User: How can a nanobody grip a patch where exposed leucines sit among charged and polar side chains, so that covering the greasy part risks burying groups that need partners? The target is a bacterial HicA family toxin from a type II toxin-antitoxin system.

Target: MPKAVEMWLWLEFLKAQGLVYIRTHASHDIYDRPDNSLLRNITVRPNKDDEVPMTHMKTSLQTLGLQMKDFTEWQKQRGKGNKKKKVVQPEKKATDSE

Starting nanobody: QVQLVESGGGLVQAGGSLRLSCAASESISSFLVMGWFRQAPGPEREFVATISMSNGRTYYRNSVKGRFTISRDNAKNTVYLQMNNMKPEDTAVYYCAARGYDTRGADYDKVYWGQGTQVTVSS

Co-folded model of the target and the binder:
């Protein structure tokens, strides 16, 4: 079974596609491009630990002109970048705290 | 009520060209976005192309980039889809769509759809 995707990761993906928060309405945060150029807004539940329904992910990807493989490839690349960041600069964070 | 009327569908040979038109019952400058979606036999309606009415920026499904061009004519209240180098995989019912302004704060902007026009690409 494919692993469930939590809302925080999905939101990170949406932001990576250039989407921004527009407003909150009726328990949903509304996202779009800054120029309101999506055919329809993409809604996100505010609880970051909620699972994203697969049908919602697919519909949102269709609105973006993307496929599920674009999300999974992005997720793989994100993991590689996080590894490199963790290794590169541990001491800077320790010395910059004030 | 906003009405969108597609025209220009039909039968075309593979490698050929076809231009779809979508005429709106009101000024297309009053919309945020207009575009085209298609539905082949099968479960899902898929994105083809959109144009932002505020800045003219266009967005395309990857499989049609370089072959399809969306454009607009504000004077005719019409959005076009020029489809070149057509393939059998492009066979579908093509729907025009428009996103209206929603000033009332609803969860979703209002999206208007046309009735669809059949496009068939023979090999």
């Amino acid at each position: 079974m494919p692993k469930a995707v939590e809302m925080w990761l999905w939101l990170e993906f949406l932001k990576a596609q250039g989407l921004v928060y527009i407003r909150t309405h009726a328990s949903h945060d509304i996202y779009d491009r800054p120029d309101n150029s999506l055919l329809r807004n993409i809604t996100v539940r505010p609880n970051k630990d909620d699972e994203v329904p697969m049908t919602h992910m697919k519909t949102s990807l269709q609105t973006l002109g993307l496929q599920m493989k674009d999300f999974t490839e992005w997720q793989k690349q994100r993991g590689k970048g996080n590894k490199k960041k963790k290794v590169v600069q541990p001491e800077k964070k320790a010395t910059d705290s004030e | 009520q906003v009405q969108l009327v597609e025209s220009g569908g039909g039968l075309v040979q593979a490698g050929g060209s076809l231009r779809l038109s979508c005429a709106a019952s009101e000024s297309i400058s009053s919309f945020l976005v207009m575009g085209w979606f298609r539905q082949a036999p099968g479960p899902e309606r898929e994105f083809v192309a959109t144009i932002s009415m505020s800045n003219g920026r266009t967005y395309y499904r990857n499989s049609v980039k370089g072959r399809f061009t969306i454009s607009r004519d504000n004077a005719k209240n019409t959005v076009y889809l020029q489809m070149n180098n057509m393939k059998p995989e492009d066979t579908a019912v093509y729907y025009c769509a428009a996103r209206g302004y929603d000033t009332r704060g609803a969860d979703y902007d209002k999206v208007y759809w046309g009735q669809g026009t059949q496009v068939t690409v023979s090999s």

Reply: It needs both nonpolar packing and polar pairing. With residues numbered sequentially along each chain, rather than by an antibody scheme, binder Val33, Phe37, Ala97, Arg99, Val111 and Trp113 surround the target's loop residue Leu39. Binder Arg99 also pairs with target Asp32, while Tyr59 lies against target Arg33 and Ser37. All structures and binding outcomes here are computed, not measured. Each candidate edits the binder and is compared with the parent, the best design so far.

User: What does Ser52Ile/Tyr59Lys do in CDR2?

Reply: It gives a far poorer predicted binder, with no reliable pose. In the parent, Ser52 only grazes target Asp35 and Ser37. Lys59 would replace a packing ring with a positive charge beside target Arg33, a plausible problem, though the edits cannot be separated.

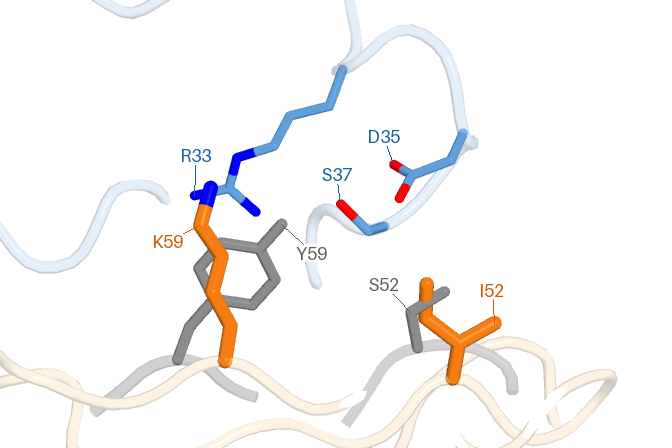
Ser52Ile/Tyr59Lys near target Arg33, Asp35 and Ser37, with old side chains gray, new ones orange and target residues blue. Dashes in these pictures mark polar contacts in a single prediction; the text goes by what most predictions agree on, which may be fewer bonds.

User: And Arg99Glu, in CDR3?

Reply: It is predicted to destabilize the complex greatly. Besides its salt bridge to Asp32, Arg99 hydrogen-bonds to target Asn41 and the backbone of Asn36 and Leu38, and packs against Asn36 and Leu39. Glutamate cannot donate those bonds and would likely repel Asp32. No dependable pose remains.

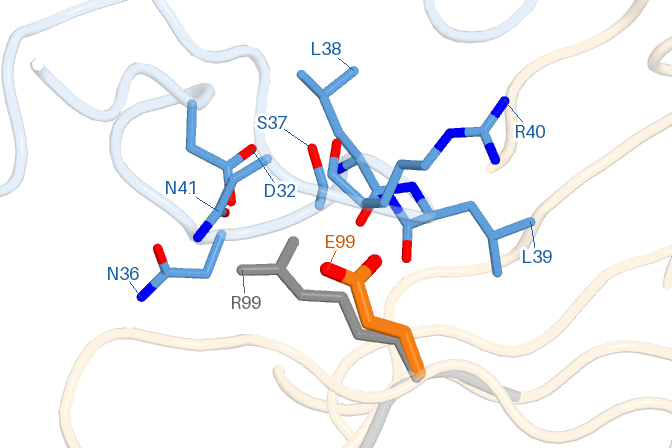
Arg99Glu laid onto the parent's pose, by target Asp32, Asn36, Leu38 and Asn41.

User: How about Gly105Leu/Val111Trp, also in CDR3?

Reply: Predicted binding is severely impaired, and the pose becomes uncertain. Gly105 only brushes target Arg23 and His25, whereas Val111 packs against Leu39. Tryptophan may crowd that leucine, but Leu105 could contribute too.

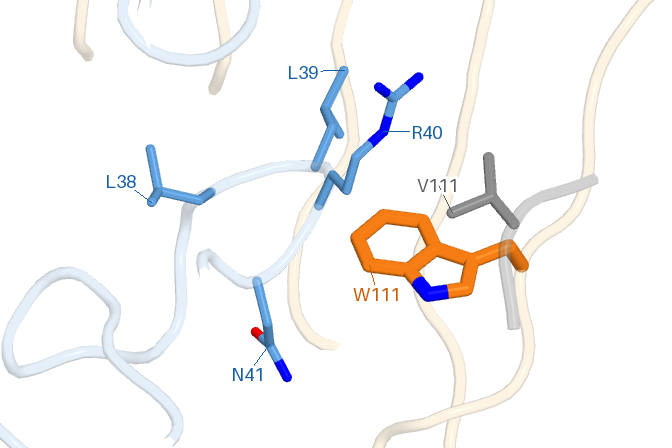
Val111Trp beside target Leu38, Leu39, Arg40 and Asn41.

User: What comes of Tyr59Val/Gly105Arg?

Reply: This candidate is a much poorer predicted binder and has no trustworthy pose. Valine probably cannot cover target Arg33 and Ser37 as the ring does, and Arg105 would bring positive charge near target Arg23. Either could matter.

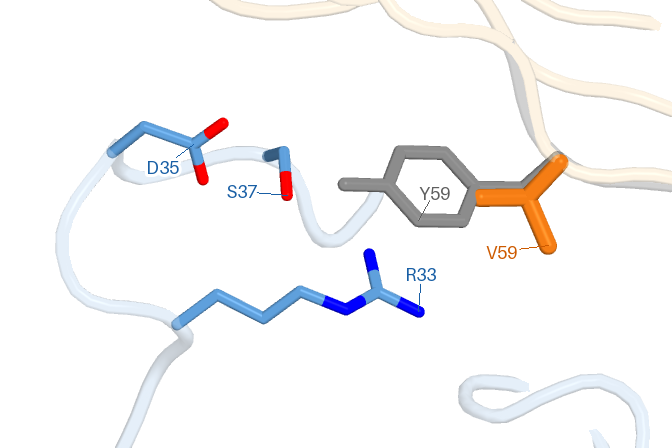
Tyr59Val laid onto the parent's pose, near target Arg33, Asp35 and Ser37.

User: And Gly105Asn/Ala106Pro?

Reply: Predicted binding is about unchanged, so the parent stays. Asn105 makes no consistent contact, and Pro106 only skims target Arg23, losing the backbone hydrogen bond that Ala106 makes to it. That bond appears dispensable here.

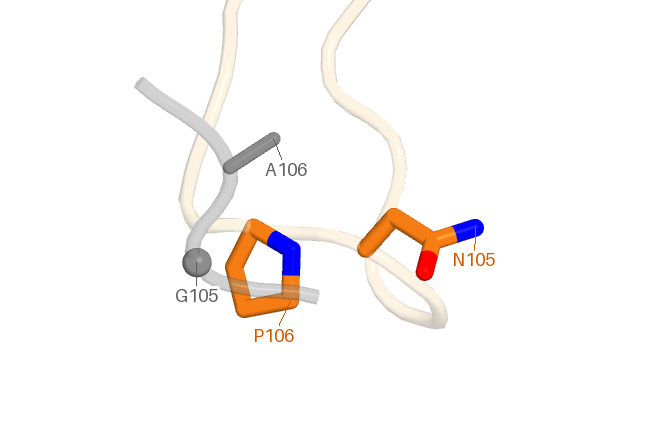
Gly105Asn/Ala106Pro, with the old binder laid onto the new pose and no target residue close enough to draw.

User: What about Tyr59Glu/Asp107Asn?

Reply: The pair is predicted to impair binding, leaving the pose unresolved. Glutamate might complement target Arg33, but it gives up the ring's packing. Asp107 only lightly touches target His25, Ala26, Ile30 and Thr43, and the effect of neutralizing it is not isolated.

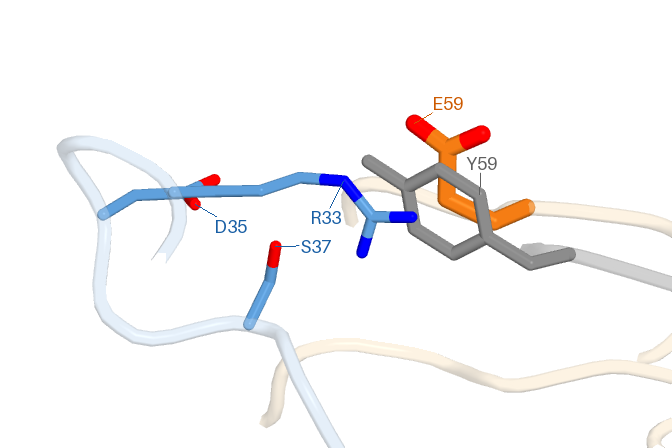
Tyr59Glu near target Arg33, Asp35 and Ser37.

User: What does Tyr59Leu do alone?

Reply: It makes a poorer predicted binder, again without a firm pose. Hydrophobicity alone seems insufficient here: a flat aromatic face probably fits against target Arg33 and Ser37 better than a branched chain does.

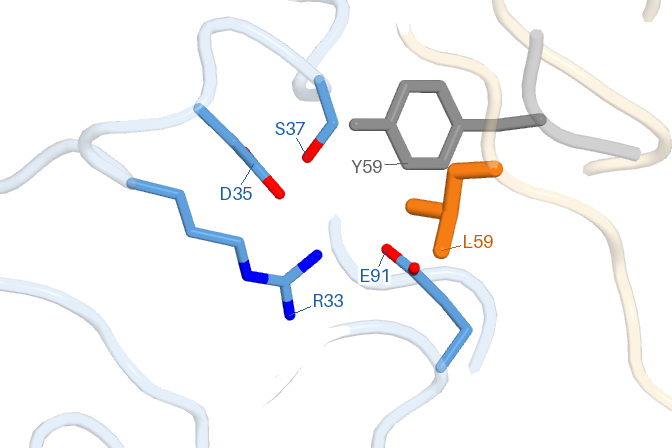
Tyr59Leu with target Arg33, Asp35, Ser37 and Glu91.

User: And Tyr59Phe/Gly105Ser/Tyr108Leu?

Reply: Together they are predicted to improve binding, and this candidate becomes the parent. Phe59 keeps the packing against target Arg33 and Ser37, suggesting that the hydroxyl is unnecessary. Ser105 has no stable contact, and position 108 trades a faint touch on target Thr43 for faint ones on Arg23 and Asn41. These contacts do not reveal which edit helps.

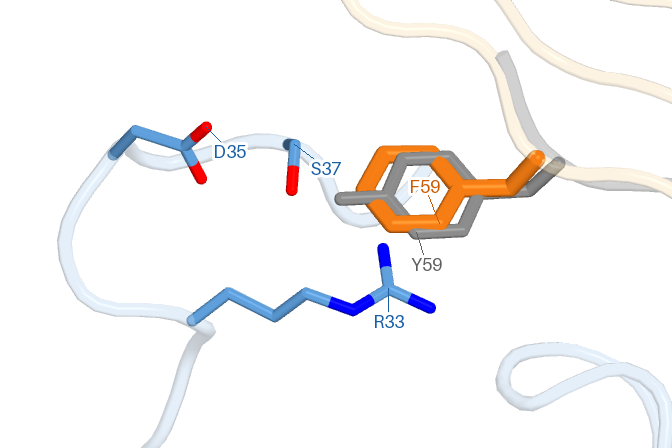
Tyr59Phe beside target Arg33, Asp35 and Ser37.

User: How does Val33Leu/Arg99Leu fare?

Reply: It is predicted to destabilize the complex sharply, with no credible pose. Val33, in CDR1, fits against target Ser37, Leu38 and Leu39, where a longer side chain might clash. Leu99 cannot supply arginine's salt bridge or side-chain hydrogen bonds.

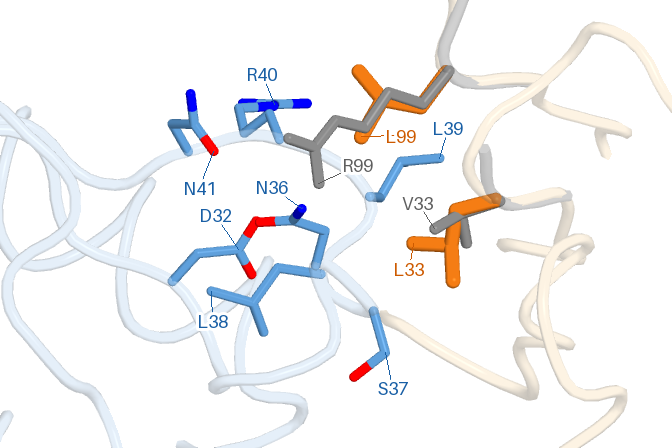
Val33Leu/Arg99Leu laid onto the parent's pose, by target Asp32 and the Asn36 to Asn41 loop.

User: What about Leu32Tyr/Val33Ala/Met34Ile in CDR1?

Reply: The result is a far poorer predicted binder whose placement is uncertain. In the parent, Leu32 just reaches target Asn36 and Met34 has no lasting contact. Shrinking Val33 could leave a gap beside target Leu39, though its neighbours' edits might also reshape CDR1.

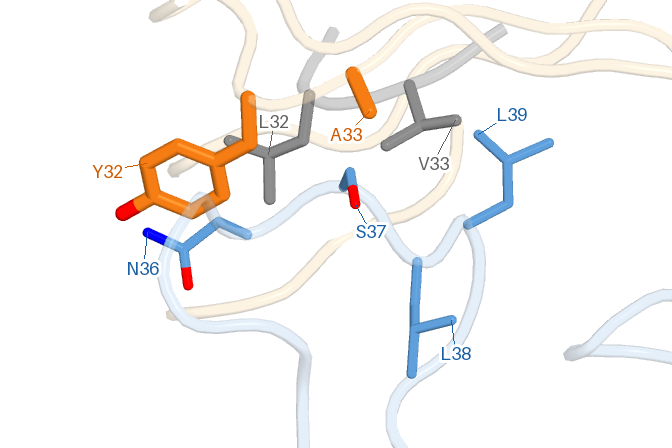
Leu32Tyr and Val33Ala near target Asn36, Ser37, Leu38 and Leu39.

User: And Asn55Thr/Phe59Tyr/Val111Thr?

Reply: These are predicted to impair binding heavily, and no clear pose emerges. Asn55 hydrogen-bonds to target Asp35, which threonine may not reach, and Thr111 would put a hydroxyl against Leu39. Tyr59 packs well in the starting design, making it the least likely cause.

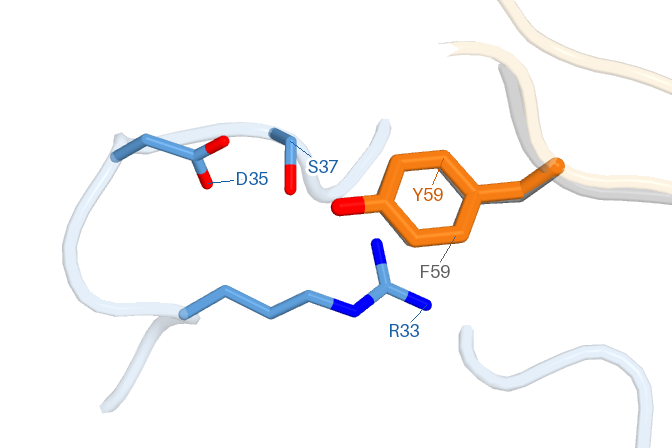
Phe59Tyr laid onto the parent's pose, near target Arg33, Asp35 and Ser37.

User: What happens with Arg99Met?

Reply: Predicted binding is greatly impaired, with no settled pose. Methionine is long and flexible and could still cover target Leu39, but it cannot pair with Asp32 or donate hydrogen bonds to the loop. Arginine's charged tip therefore seems to be what matters.

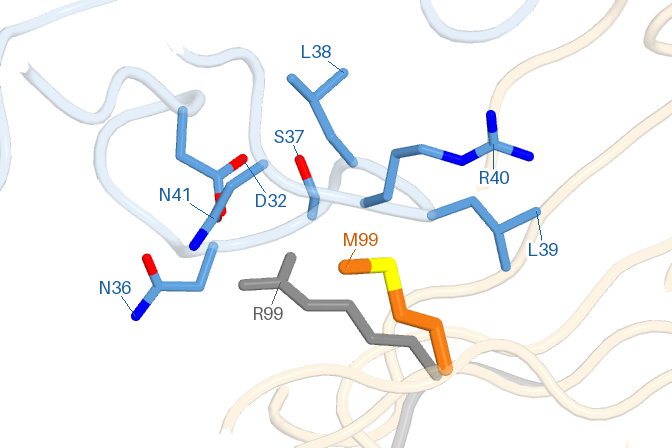
Arg99Met laid onto the parent's pose, by target Asp32, Leu39 and Asn41.

User: And Ala97Thr/Arg99Thr/Ala106Ser?

Reply: This is a much poorer predicted binder, lacking a reliable pose. Thr97 adds bulk and polarity where alanine meets target Leu39, while Ser106 could in principle keep the backbone bond to Arg23. Losing Arg99 may be enough to explain the result, so little follows about the other edits.

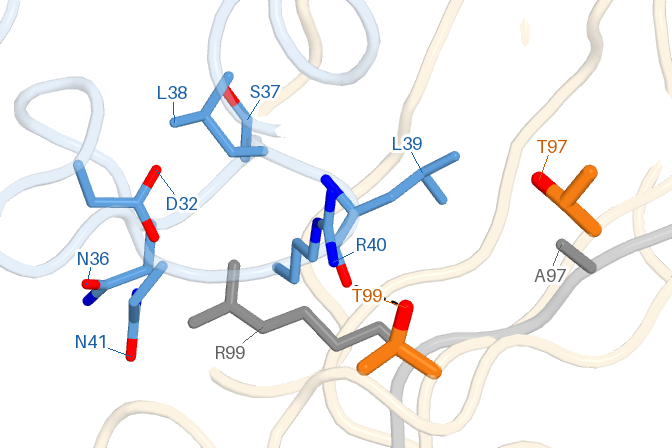
Ala97Thr and Arg99Thr near target Asp32, Leu39 and Asn41.

User: What about Arg99Ser?

Reply: It is predicted to destabilize the complex severely, and the pose is again doubtful. Serine can hydrogen-bond, but it is uncharged and probably too short to link target Asp32, Asn41 and the loop backbone as arginine does.

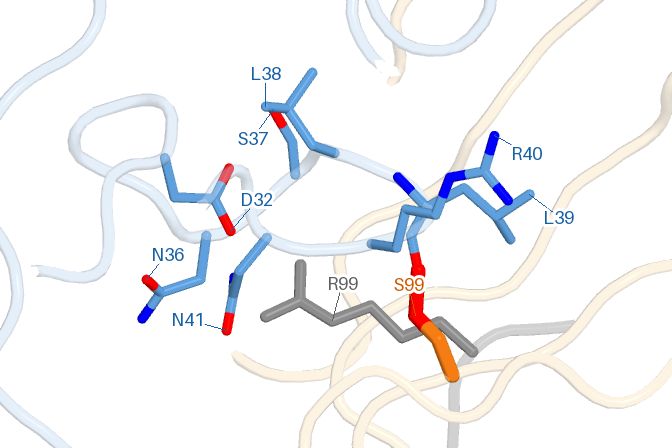
Arg99Ser with target Asp32, Asn36, Leu38 and Asn41.

User: What does Tyr101Arg do in CDR3?

Reply: It yields a better predicted binder, which becomes the parent. Neither side chain makes a steady contact with the target. Elsewhere, binder Ala106 gains a backbone hydrogen bond to target His25, and Leu108 now packs against Ile30. The effect may be indirect, through a shift in how CDR3 lies on the target's strands.

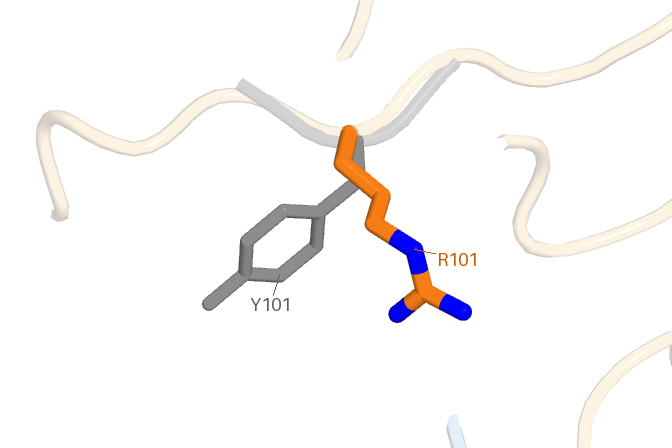
Tyr101Arg, with the old binder laid onto the new pose and no target residue near enough to draw.

User: And Ser54Leu/Ser105Glu?

Reply: Predicted binding stays much the same, and the edits are not kept. Leu54, like serine, only grazes target Asp35. In the current parent, Ser105 makes a backbone hydrogen bond to target Arg23; Glu105 loses it and merely brushes Arg23 and His25, forming no salt bridge despite its charge.

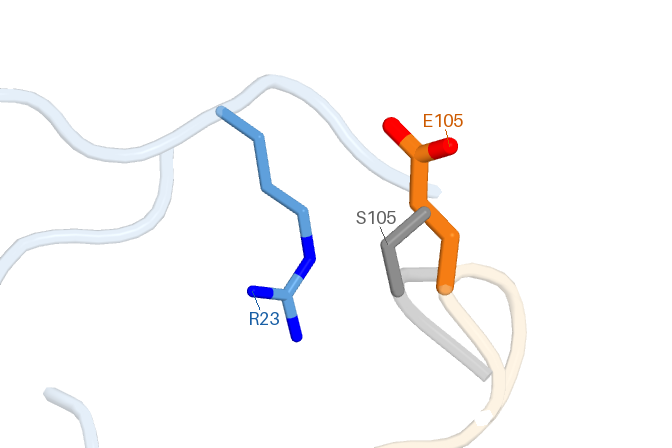
Ser105Glu beside target Arg23.

User: How about Ser54Val/Ala106Val?

Reply: The pair is predicted to stabilize the complex and is carried forward as the parent. Val54 loses the faint contact with target Asp35, while Val106 packs against His25 in place of alanine's backbone hydrogen bond. Covering the histidine ring is a plausible gain, but neither edit appears alone.

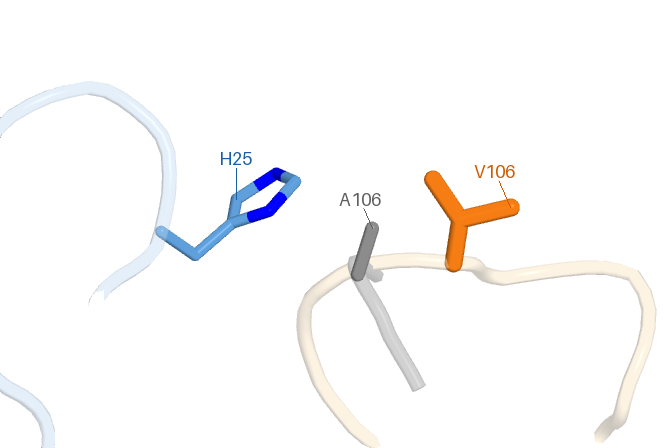
Ala106Val near target His25, with the old binder laid onto the new pose.

User: And Val111Thr by itself?

Reply: It is predicted to impair binding greatly, so the parent stays. Thr111 still packs against target Leu39, and the contacts alone do not explain the drop. Threonine is nearly valine's shape, so the likely cost is placing a hydroxyl against a nonpolar surface.

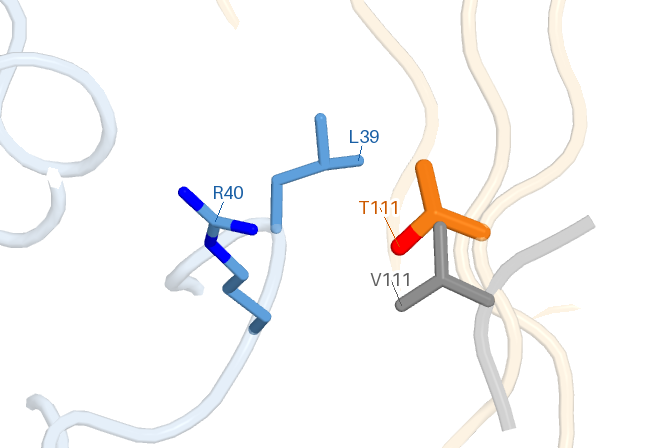
Val111Thr beside target Leu39 and Arg40.

User: Which design is best overall?

Reply: The one carrying Ser54Val/Tyr59Phe/Tyr101Arg/Gly105Ser/Ala106Val/Tyr108Leu. It is a far better predicted binder than the start, with a moderately confident modelled interface.

Its sequence: QVQLVESGGGLVQAGGSLRLSCAASESISSFLVMGWFRQAPGPEREFVATISMVNGRTFYRNSVKGRFTISRDNAKNTVYLQMNNMKPEDTAVYYCAARGRDTRSVDLDKVYWGQGTQVTVSS

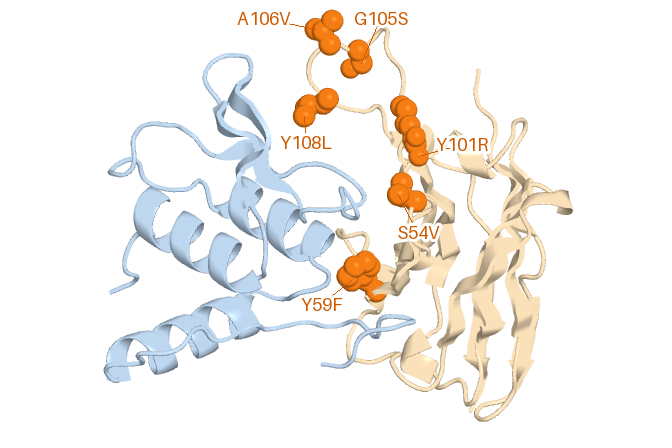
The final complex, with the target pale blue, the binder pale orange and side chains that differ from the start as orange spheres.

User: So what does this target want from a binder?

Reply: The predictions favor a snug nonpolar pocket around target Leu39, built from binder Val33, Phe37, Ala97, Val111 and Trp113, with Arg99 alongside to bind Asp32, Asn41 and the loop backbone. They also favor an aromatic ring at binder position 59, against target Arg33 and Ser37.

At the edges, the best model has binder Val106 and Leu108 covering target His25 and Ile30, and Asp107 hydrogen-bonding to Arg23 and His25. Binder Asn55 and Arg57 engage target Asp35, and framework Glu44 pairs with Lys58, though none of these edge contacts is tested alone. Binder Arg101 seems to help indirectly, and positions 54 and 105 accept several side chains.

The predictions argue against replacing Arg99, losing the ring at 59 or putting a polar group at 111. Resizing the pocket residues at 33, 97 or 111 also looks risky, although that evidence comes only from combined edits.